# Antibody Fv variants against an ArsR family regulator

The target was an ArsR family transcriptional regulator from Sphingomonadales. Its binding site was mostly helical, with a few loop residues, and the binder was an antibody Fv made of heavy-chain (HC) and light-chain (LC) variable domains.

Target sequence: MDQDKAVAALAALAQETRLSVFRLLIKVGPDGMIAGAVADAMDVPPSTMSHHLAKLELAGLVTSWRTSRQIHYAADYAGMQALLTFLMADCCQGDPRACADLLSTIACDAVGEDEGACARSGAK

Starting Fv: VH: EVQLVQSGAEVKKPGSSVKVSCKASGYTSKGYTLSWVRQAPGQGLEWMGEIIPVAGKPYYAQKFQGRVTITADESTSTAYMELSSLRSEDTAVYYCARTLDPLDDGLAYWGQGTLVTVSS VL: NFMLTQPHSVSESPGKTVTISCTRSSGSIGGRSVQWYQQRPGSAPTTVIYRDDKRPSGVPDRFSGSIDSSSNSASLTISGLKTEDEADYYCQSKSILIPLLVFGGGTKLTVL

The predicted pose of the binder on its target:
């Protein structure tokens, strides 16, 4: 991901409804939600939600597909990963411990203390 | 204001199943997460799982995976929790509880609880 | 998965201050918000603190919540303790990455 794409992704998230929609779709997982259900969840008119979902999709943050007459949306986990990787680049500043707390916090919360790196470090 | 009203107390035999309902009354937005939480006599609160009703996808605590089924019917504003292969240690009060908004971490509204007694 | 550890019981005299701790076993306590629930016998839990330090309408300002990143813990503090504060108290948080919700083991507060 280059800087232009990162700016576009951040601009798409810099709106309260779009940020909440993105977070909701991350939580729901790869099976996603139909567009009407997203609008209902956010208490936003369908036409307004359609506009927000289109902006998120253009920015590479969500994907869509059609089943019958319904459009489904899901978070683009590869797009999210690319954005986070761009933001985290060079965060260690030559000292791997400078960002180690963030990385261990995320990884150890999901898998517990007795797996992988968390088994060695405990939760630091 | 939202009130969560649960189905009545049940007495069950070991090996059977129970299905508890939770109906929202009053004003409610559709964007929320609903959890099921149980409490054995004299014990603490134990989270069983959750559902986002508008998304229709449940998530279950590992301890209950394979025995619990959580569903929601948006047309009736009612959620359900079914627990199968009941044992005496499943005797508890079962609560439904929900968030205020879809991304909230806290359970703002609680049902009155449903006592399920498992005895032979 | 993570655990939230609370003392089994605390007691204090009316008018005094009590603090109930809630320690997270893995992952940062600050990574997700912490809630505190009060439960009186025979009743459903009710929220006394949400989003770490916020009080719902109707909860007295003598209830306060705080986070200590250095000990990876949250605290519920009740000042001006009253006999009606006698209840069980539970902390609660979530996993950062998955929809796992965890309660602390609960603390019985006795007001003597």
């Amino acid at each position: 991901m280059d800087q232009d794409k990162a700016v576009a992704a951040l601009a798409a998230l810099a709106q309260e409804t779009r940020l909440s929609v993105f977070r909701l779709l991350i939580k729901v997982g790869p099976d996603g939600m139909i567009a009407g259900a997203v609008a209902d969840a956010m208490d936003v008119p369908p036409s307004t939600m359609s506009h927000h979902l289109a902006k998120l999709e253009l920015a590479g943050l969500v994907t869509s597909w059609r089943t019958s007459r319904q459009i489904h949306y899901a978070a683009d986990y590869a797009g999210m990963q690319a954005l986070l990787t761009f933001l985290m680049a060079d965060c260690c500043q030559g000292d791997p411990r400078a960002c180690a707390d963030l990385l261990s916090t995320i990884a150890c919360d999901a898998v517990g203390e007795d797996e992988g790196a968390c088994a060695r470090s405990g939760a630091k | 204001e939202v009130q969560l009203v649960q189905s009545g107390a049940e007495v069950k035999k070991p090996g059977s199943s129970v299905k508890v309902s939770c109906k929202a009354s009053g004003y409610t937005s559709k964007g929320y997460t609903l959890s099921w939480v149980r409490q054995a006599p004299g014990q603490g609160l134990e989270w069983m799982g959750e559902i986002i009703p508008v998304a229709g996808k449940p998530y279950y605590a590992q301890k209950f995976q394979g025995r619990v089924t959580i569903t929601a019917d948006e047309s009736t504003s009612t959620a359900y929790m079914e627990l199968s292969s009941l044992r005496s240690e499943d005797t508890a009060v079962y609560y439904c509880a929900r968030t205020l908004d879809p991304l909230d971490d806290g359970l703002a509204y609680w049902g009155q609880g449903t006592l399920v007694t498992v005895s032979s | 998965n993570f655990m939230l550890t609370q003392p089994h019981s605390v007691s204090e005299s009316p008018g005094k201050t009590v603090t109930i701790s809630c320690t997270r076993s893995s992952g940062s306590i600050g990574g997700r918000s912490v809630q505190w629930y009060q439960q009186r016998p025979g009743s459903a839990p009710t929220t006394v603190i949400y989003r770490d330090d916020k009080r719902p309408s109707g909860v007295p300002d003598r209830f306060s919540g705080s986070i200590d990143s250095s000990s990876n813990s949250a605290s519920l503090t009740i000042s001006g303790l009253k006999t009606e504060d006698e209840a069980d108290y539970y902390c609660q948080s979530k996993s950062i990455l998955i929809p796992l919700l965890v309660f602390g083991g609960g603390t019985k507060l006795t007001v003597l």

Numbering ran sequentially along each chain, without an antibody scheme. The site covered target S20, R23, L24, K27 and V28, a stretch including M33, A37, D40, A41 and D43, and most of T105 to E113. Initially the HC made most of the contacts with the first two regions, while the LC held the third.

All structures and effects were computed rather than measured, with each outcome drawn from a comparison of predicted interfaces. Every design was built on and judged against the baseline, the best design up to that point.

## Design 1: HC G31T, HC L103F and LC L97G

Combining HC G31T, HC L103F and LC L97G had a strongly negative predicted effect. In the baseline, HC G31 grazed target D40 and A41, HC L103 rested on target S20 and R23, and LC L97 covered target I106 and A110.

The variant could not be placed reliably on the target. Crowding from the larger HC side chains or lost LC packing could have been responsible, but no mutation was isolated.

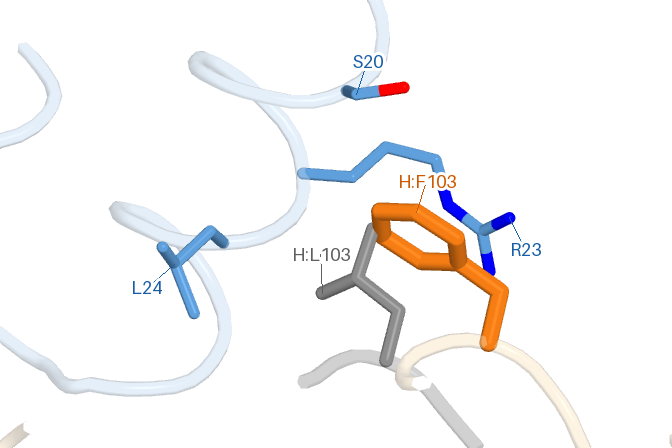
HC L103F near target S20, R23 and L24, with the old side chain gray, the new one orange and target residues blue. Dashes in these pictures mark polar contacts in a single prediction; the text goes by what most predictions agree on, which may be fewer bonds.

## Design 2: HC G31L, LC S26R and LC I96Y

The modelled interface deteriorated sharply with HC G31L, LC S26R and LC I96Y. Previously, LC I96 lay against target D109 and made a backbone hydrogen bond to it, while LC S26 only skirted target C108, D109 and E113.

No dependable pose emerged. Both designs so far had enlarged HC G31, making it a suspect, though a bulky tyrosine at LC 96 could also have disrupted the fit.

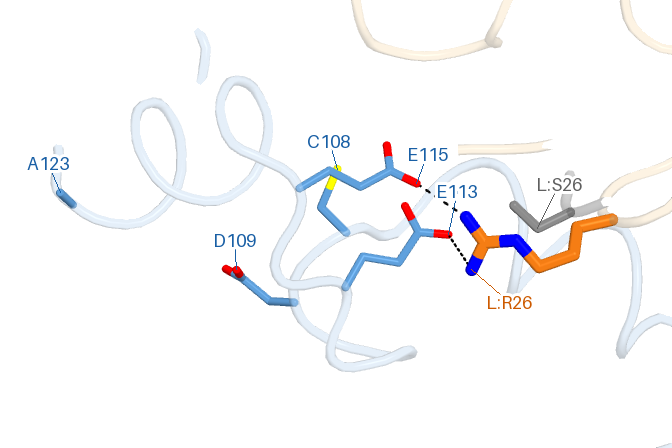
LC S26R with target C108, D109, E113, E115 and A123.

## Design 3: HC L103I

HC L103I was essentially neutral, and the baseline stayed. Isoleucine kept the leucine's packing against target S20 and R23 and added L24. The two equally sized aliphatic side chains apparently suited this helical surface about equally.

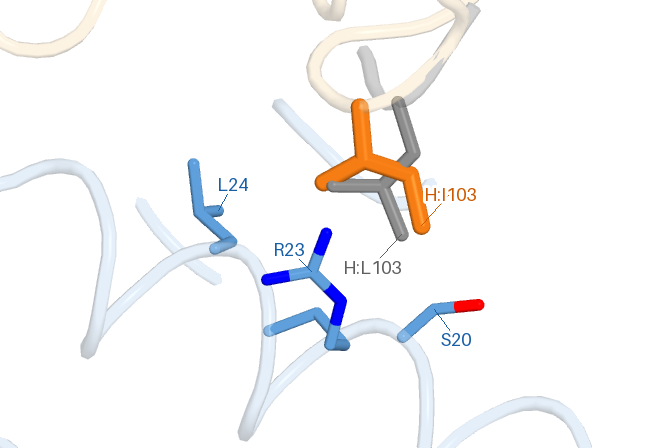
HC L103I beside target S20, R23 and L24.

## Design 4: HC E50D and HC V54W

The predicted effect of HC E50D with HC V54W was negative. HC E50 had formed a salt bridge with target K27; aspartate, one methylene shorter, made no lasting contact. HC V54 had sat against target M33 and A41, whereas tryptophan only brushed these, A37 and D40.

Elsewhere, HC G31 gained a backbone hydrogen bond with target A41, and HC L103 reached target L24. These gains seemingly could not offset the lost salt bridge, the looser packing or both.

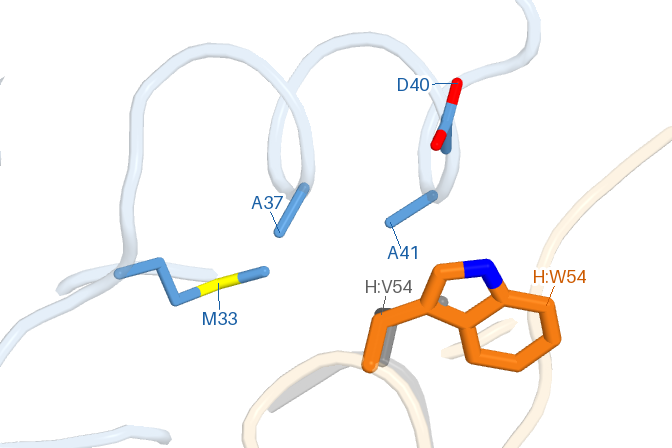
HC V54W with target M33, A37, D40 and A41.

## Design 5: LC L97R

LC L97R left the modelled interface about level with the baseline and was not kept. Leucine's nonpolar contacts with target I106 and A110 gave way to a hydrogen bond from arginine to the target T105 backbone.

The pose shifted, HC K57 gained a hydrogen bond to the target V28 backbone, and LC S95 lost its bond to target D109. Gains and losses plausibly cancelled.

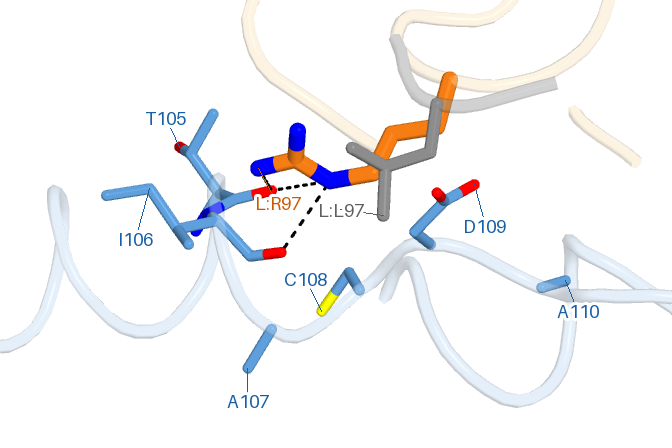
LC L97R alongside target T105 through A110.

## Design 6: HC I52Y and HC A55Y

With HC I52Y and HC A55Y, the modelled interface deteriorated greatly. HC I52 had leaned on target K27, and HC A55 on target V28 and M33. The variant's placement was too uncertain to assign contacts. One or both aromatic rings probably needed more room than this close-fitting patch offered.

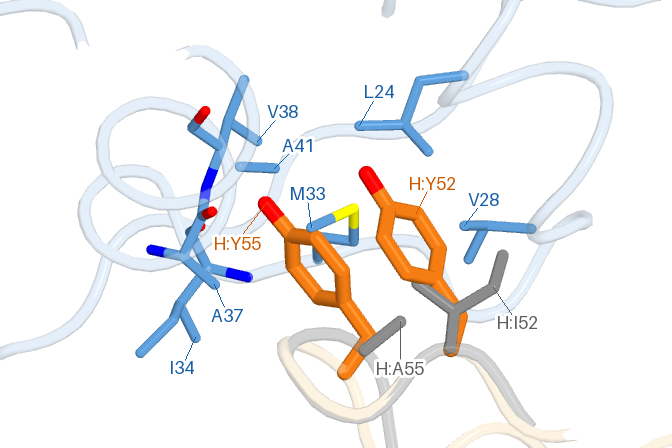
HC I52Y and HC A55Y laid onto the baseline pose, near target L24, V28, M33, A37 and A41.

## Design 7: HC L103T, LC S26D and LC G27P

Together, HC L103T, LC S26D and LC G27P made little predicted difference, so the starting Fv remained the baseline. HC T103 contacted target R23 and L24 instead of S20 and R23. LC D26 brought a negative charge near target D109, and LC P27 grazed only target T105, where glycine had also brushed D109.

HC I52 gained packing with target L24, and HC K57 a hydrogen bond to the target V28 backbone. These may have balanced repulsion between the aspartates.

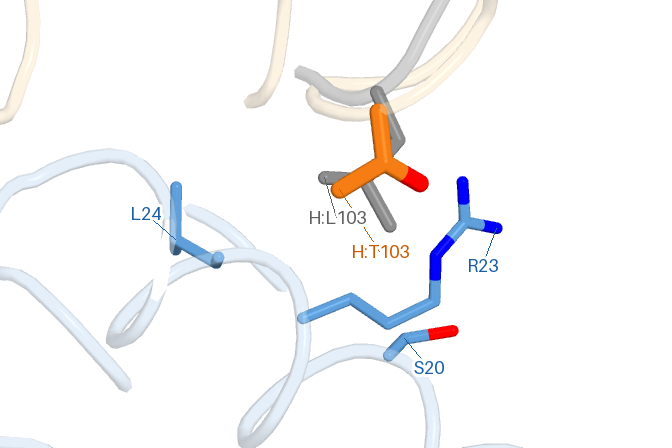
HC L103T with target S20, R23 and L24.

## Design 8: LC S95A and LC P99V

The pair LC S95A and LC P99V had a positive predicted effect and became the baseline. Alanine gave up the serine's hydrogen bond to target D109. Valine settled against target K27, where proline had made no persistent contact.

HC Y59 also packed against target K27, although HC T33 lost its hydrogen bond to that lysine. HC V54 reached target A37, and HC K57 bonded to the target V28 backbone. Better enclosure of the lysine's hydrocarbon stem was a plausible explanation, but neither mutation was tested alone.

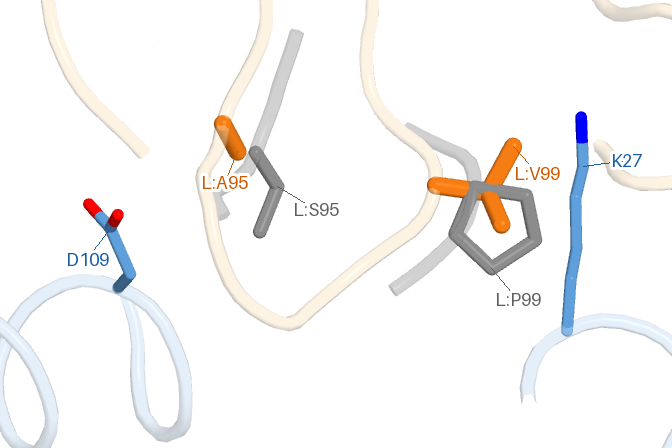
LC S95A and LC P99V with target K27 and D109.

## Design 9: HC L34I, HC T99S and LC K94A

The modelled interface improved with HC L34I, HC T99S and LC K94A, and all three were carried forward. Neither HC position contacted the target consistently, before or after. LC K94 had held a positive charge close to target K27, which alanine removed without adding a contact.

HC P102 now met target L24 and showed the backbone hydrogen bond to target K27 also seen at the start. Relief of repulsion was the simplest inference, though the HC mutations may have helped by adjusting loop shape.

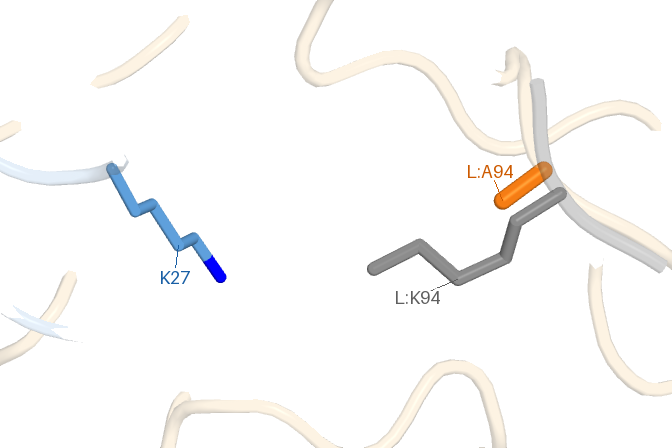
LC K94A near target K27.

## Design 10: LC S26N

The predicted effect of LC S26N was neutral, and serine stayed. Both residues made only glancing contact with target D109 and E113, suggesting a peripheral position that tolerated a modest polar exchange.

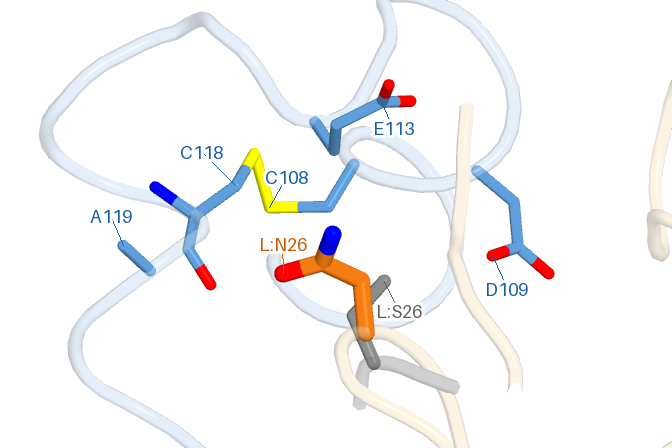
LC S26N with target C108, D109, E113, C118 and A119.

## Design 11: HC G31A

HC G31A caused the modelled interface to deteriorate. Glycine had only skimmed target D40 and A41, while alanine packed against A41 and formed a backbone-to-backbone hydrogen bond with it.

These added contacts did not explain the result. The loop may have needed glycine's conformational freedom, which would also fit the threonine and leucine variants in designs 1 and 2.

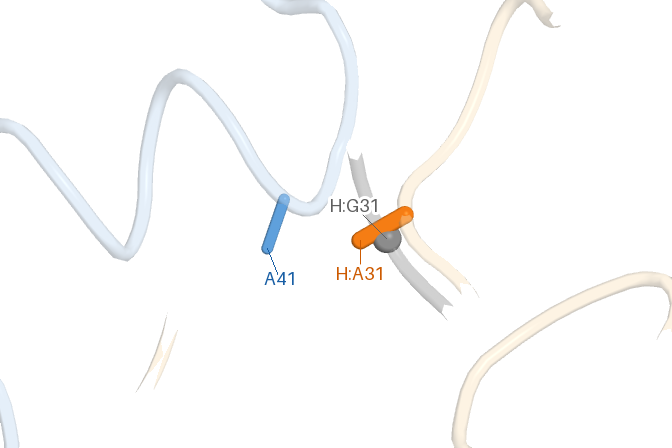
HC G31A beside target A41.

## Design 12: HC I52R and LC I96Q

For HC I52R with LC I96Q, the predicted effect was strongly negative. The isoleucines had packed against target K27 and D109, respectively, and no trustworthy pose was found without them. Arginine could have repelled the lysine or, like tyrosine earlier, been too large. Glutamine may have weakened the LC packing, but the contributions could not be separated.

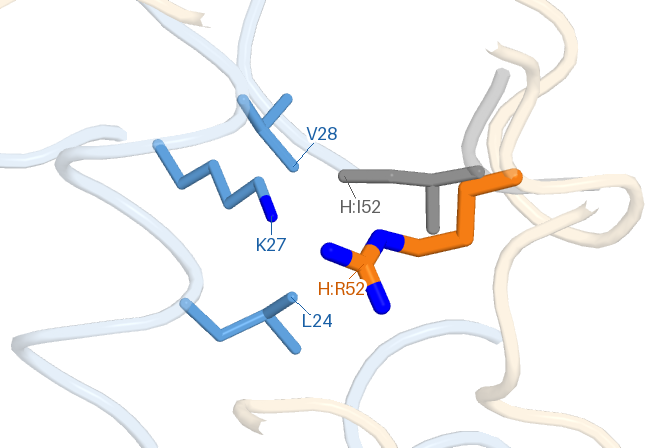
HC I52R with target L24, K27 and V28.

## Design 13: HC P58T

HC P58T improved the modelled interface and joined the baseline. Neither proline nor threonine held a stable target contact, but neighbouring HC K57 recovered its hydrogen bond to the target V28 backbone, lost in design 9. Removing the rigid proline may have let that lysine align better.

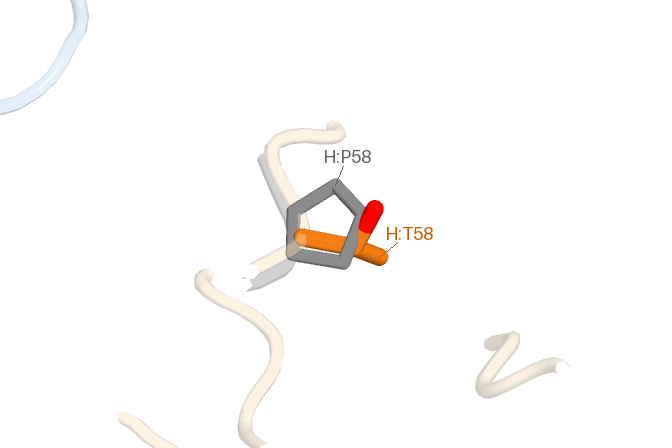
HC P58T, with no target residue close enough to be drawn.

## Design 14: HC P102T and HC L103R

Pairing HC P102T with HC L103R gave a negative predicted effect, and the baseline stayed. Threonine retained proline's contact with target L24 but lost the backbone hydrogen bond to target K27. Arginine touched and hydrogen-bonded to target S20, giving up leucine's packing with target R23 and L24. Either loss could have mattered, as could adding positive charge beside a basic helix.

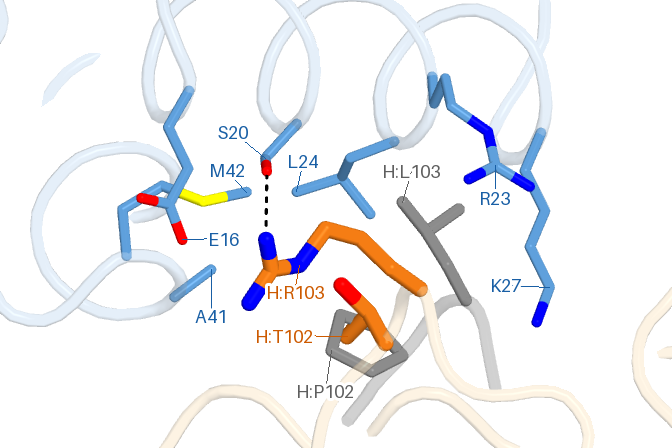
HC P102T and HC L103R with nearby target residues, including S20, R23, L24 and K27.

## The resulting Fv

Design 13 was the best overall, carrying HC L34I, P58T and T99S with LC K94A, S95A and P99V. Its modelled interface was confidently predicted and greatly improved over the start.

Final Fv: VH: EVQLVQSGAEVKKPGSSVKVSCKASGYTSKGYTISWVRQAPGQGLEWMGEIIPVAGKTYYAQKFQGRVTITADESTSTAYMELSSLRSEDTAVYYCARSLDPLDDGLAYWGQGTLVTVSS VL: NFMLTQPHSVSESPGKTVTISCTRSSGSIGGRSVQWYQQRPGSAPTTVIYRDDKRPSGVPDRFSGSIDSSSNSASLTISGLKTEDEADYYCQSAAILIVLLVFGGGTKLTVL

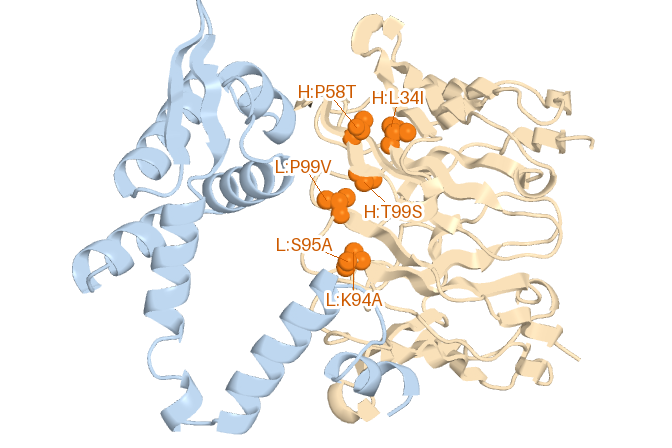
The whole final complex, with the target pale blue, the binder pale orange and side chains that differ from the start as orange spheres.

## What the predictions favored

The preferred interface centred on target K27. HC E50 supplied an acid long enough to reach its charge, HC I52, HC Y59 and LC V99 packed around it, and HC P102 added a backbone hydrogen bond. Modest aliphatic side chains suited the nearby surfaces: HC V54 on target A37 and A41, HC A55 on target M33, and leucine or isoleucine at HC 103 on target S20, R23 and L24.

Basic residues paired with the target's acids, HC K30 with D40 and LC R24 with D109. LC I96 covered target T105 and D109, while LC L97 met target I106 at a position that also tolerated arginine. In supporting positions, the predictions favored glycine at HC 31 and threonine over proline at HC 58, beside the HC K57 bond to target V28.

On the less certain evidence of combined mutations, they favored avoiding positive charge near target K27, a shorter acid at HC 50, large aromatics at HC 52, 54 and 55, and replacement of LC I96 or HC P102.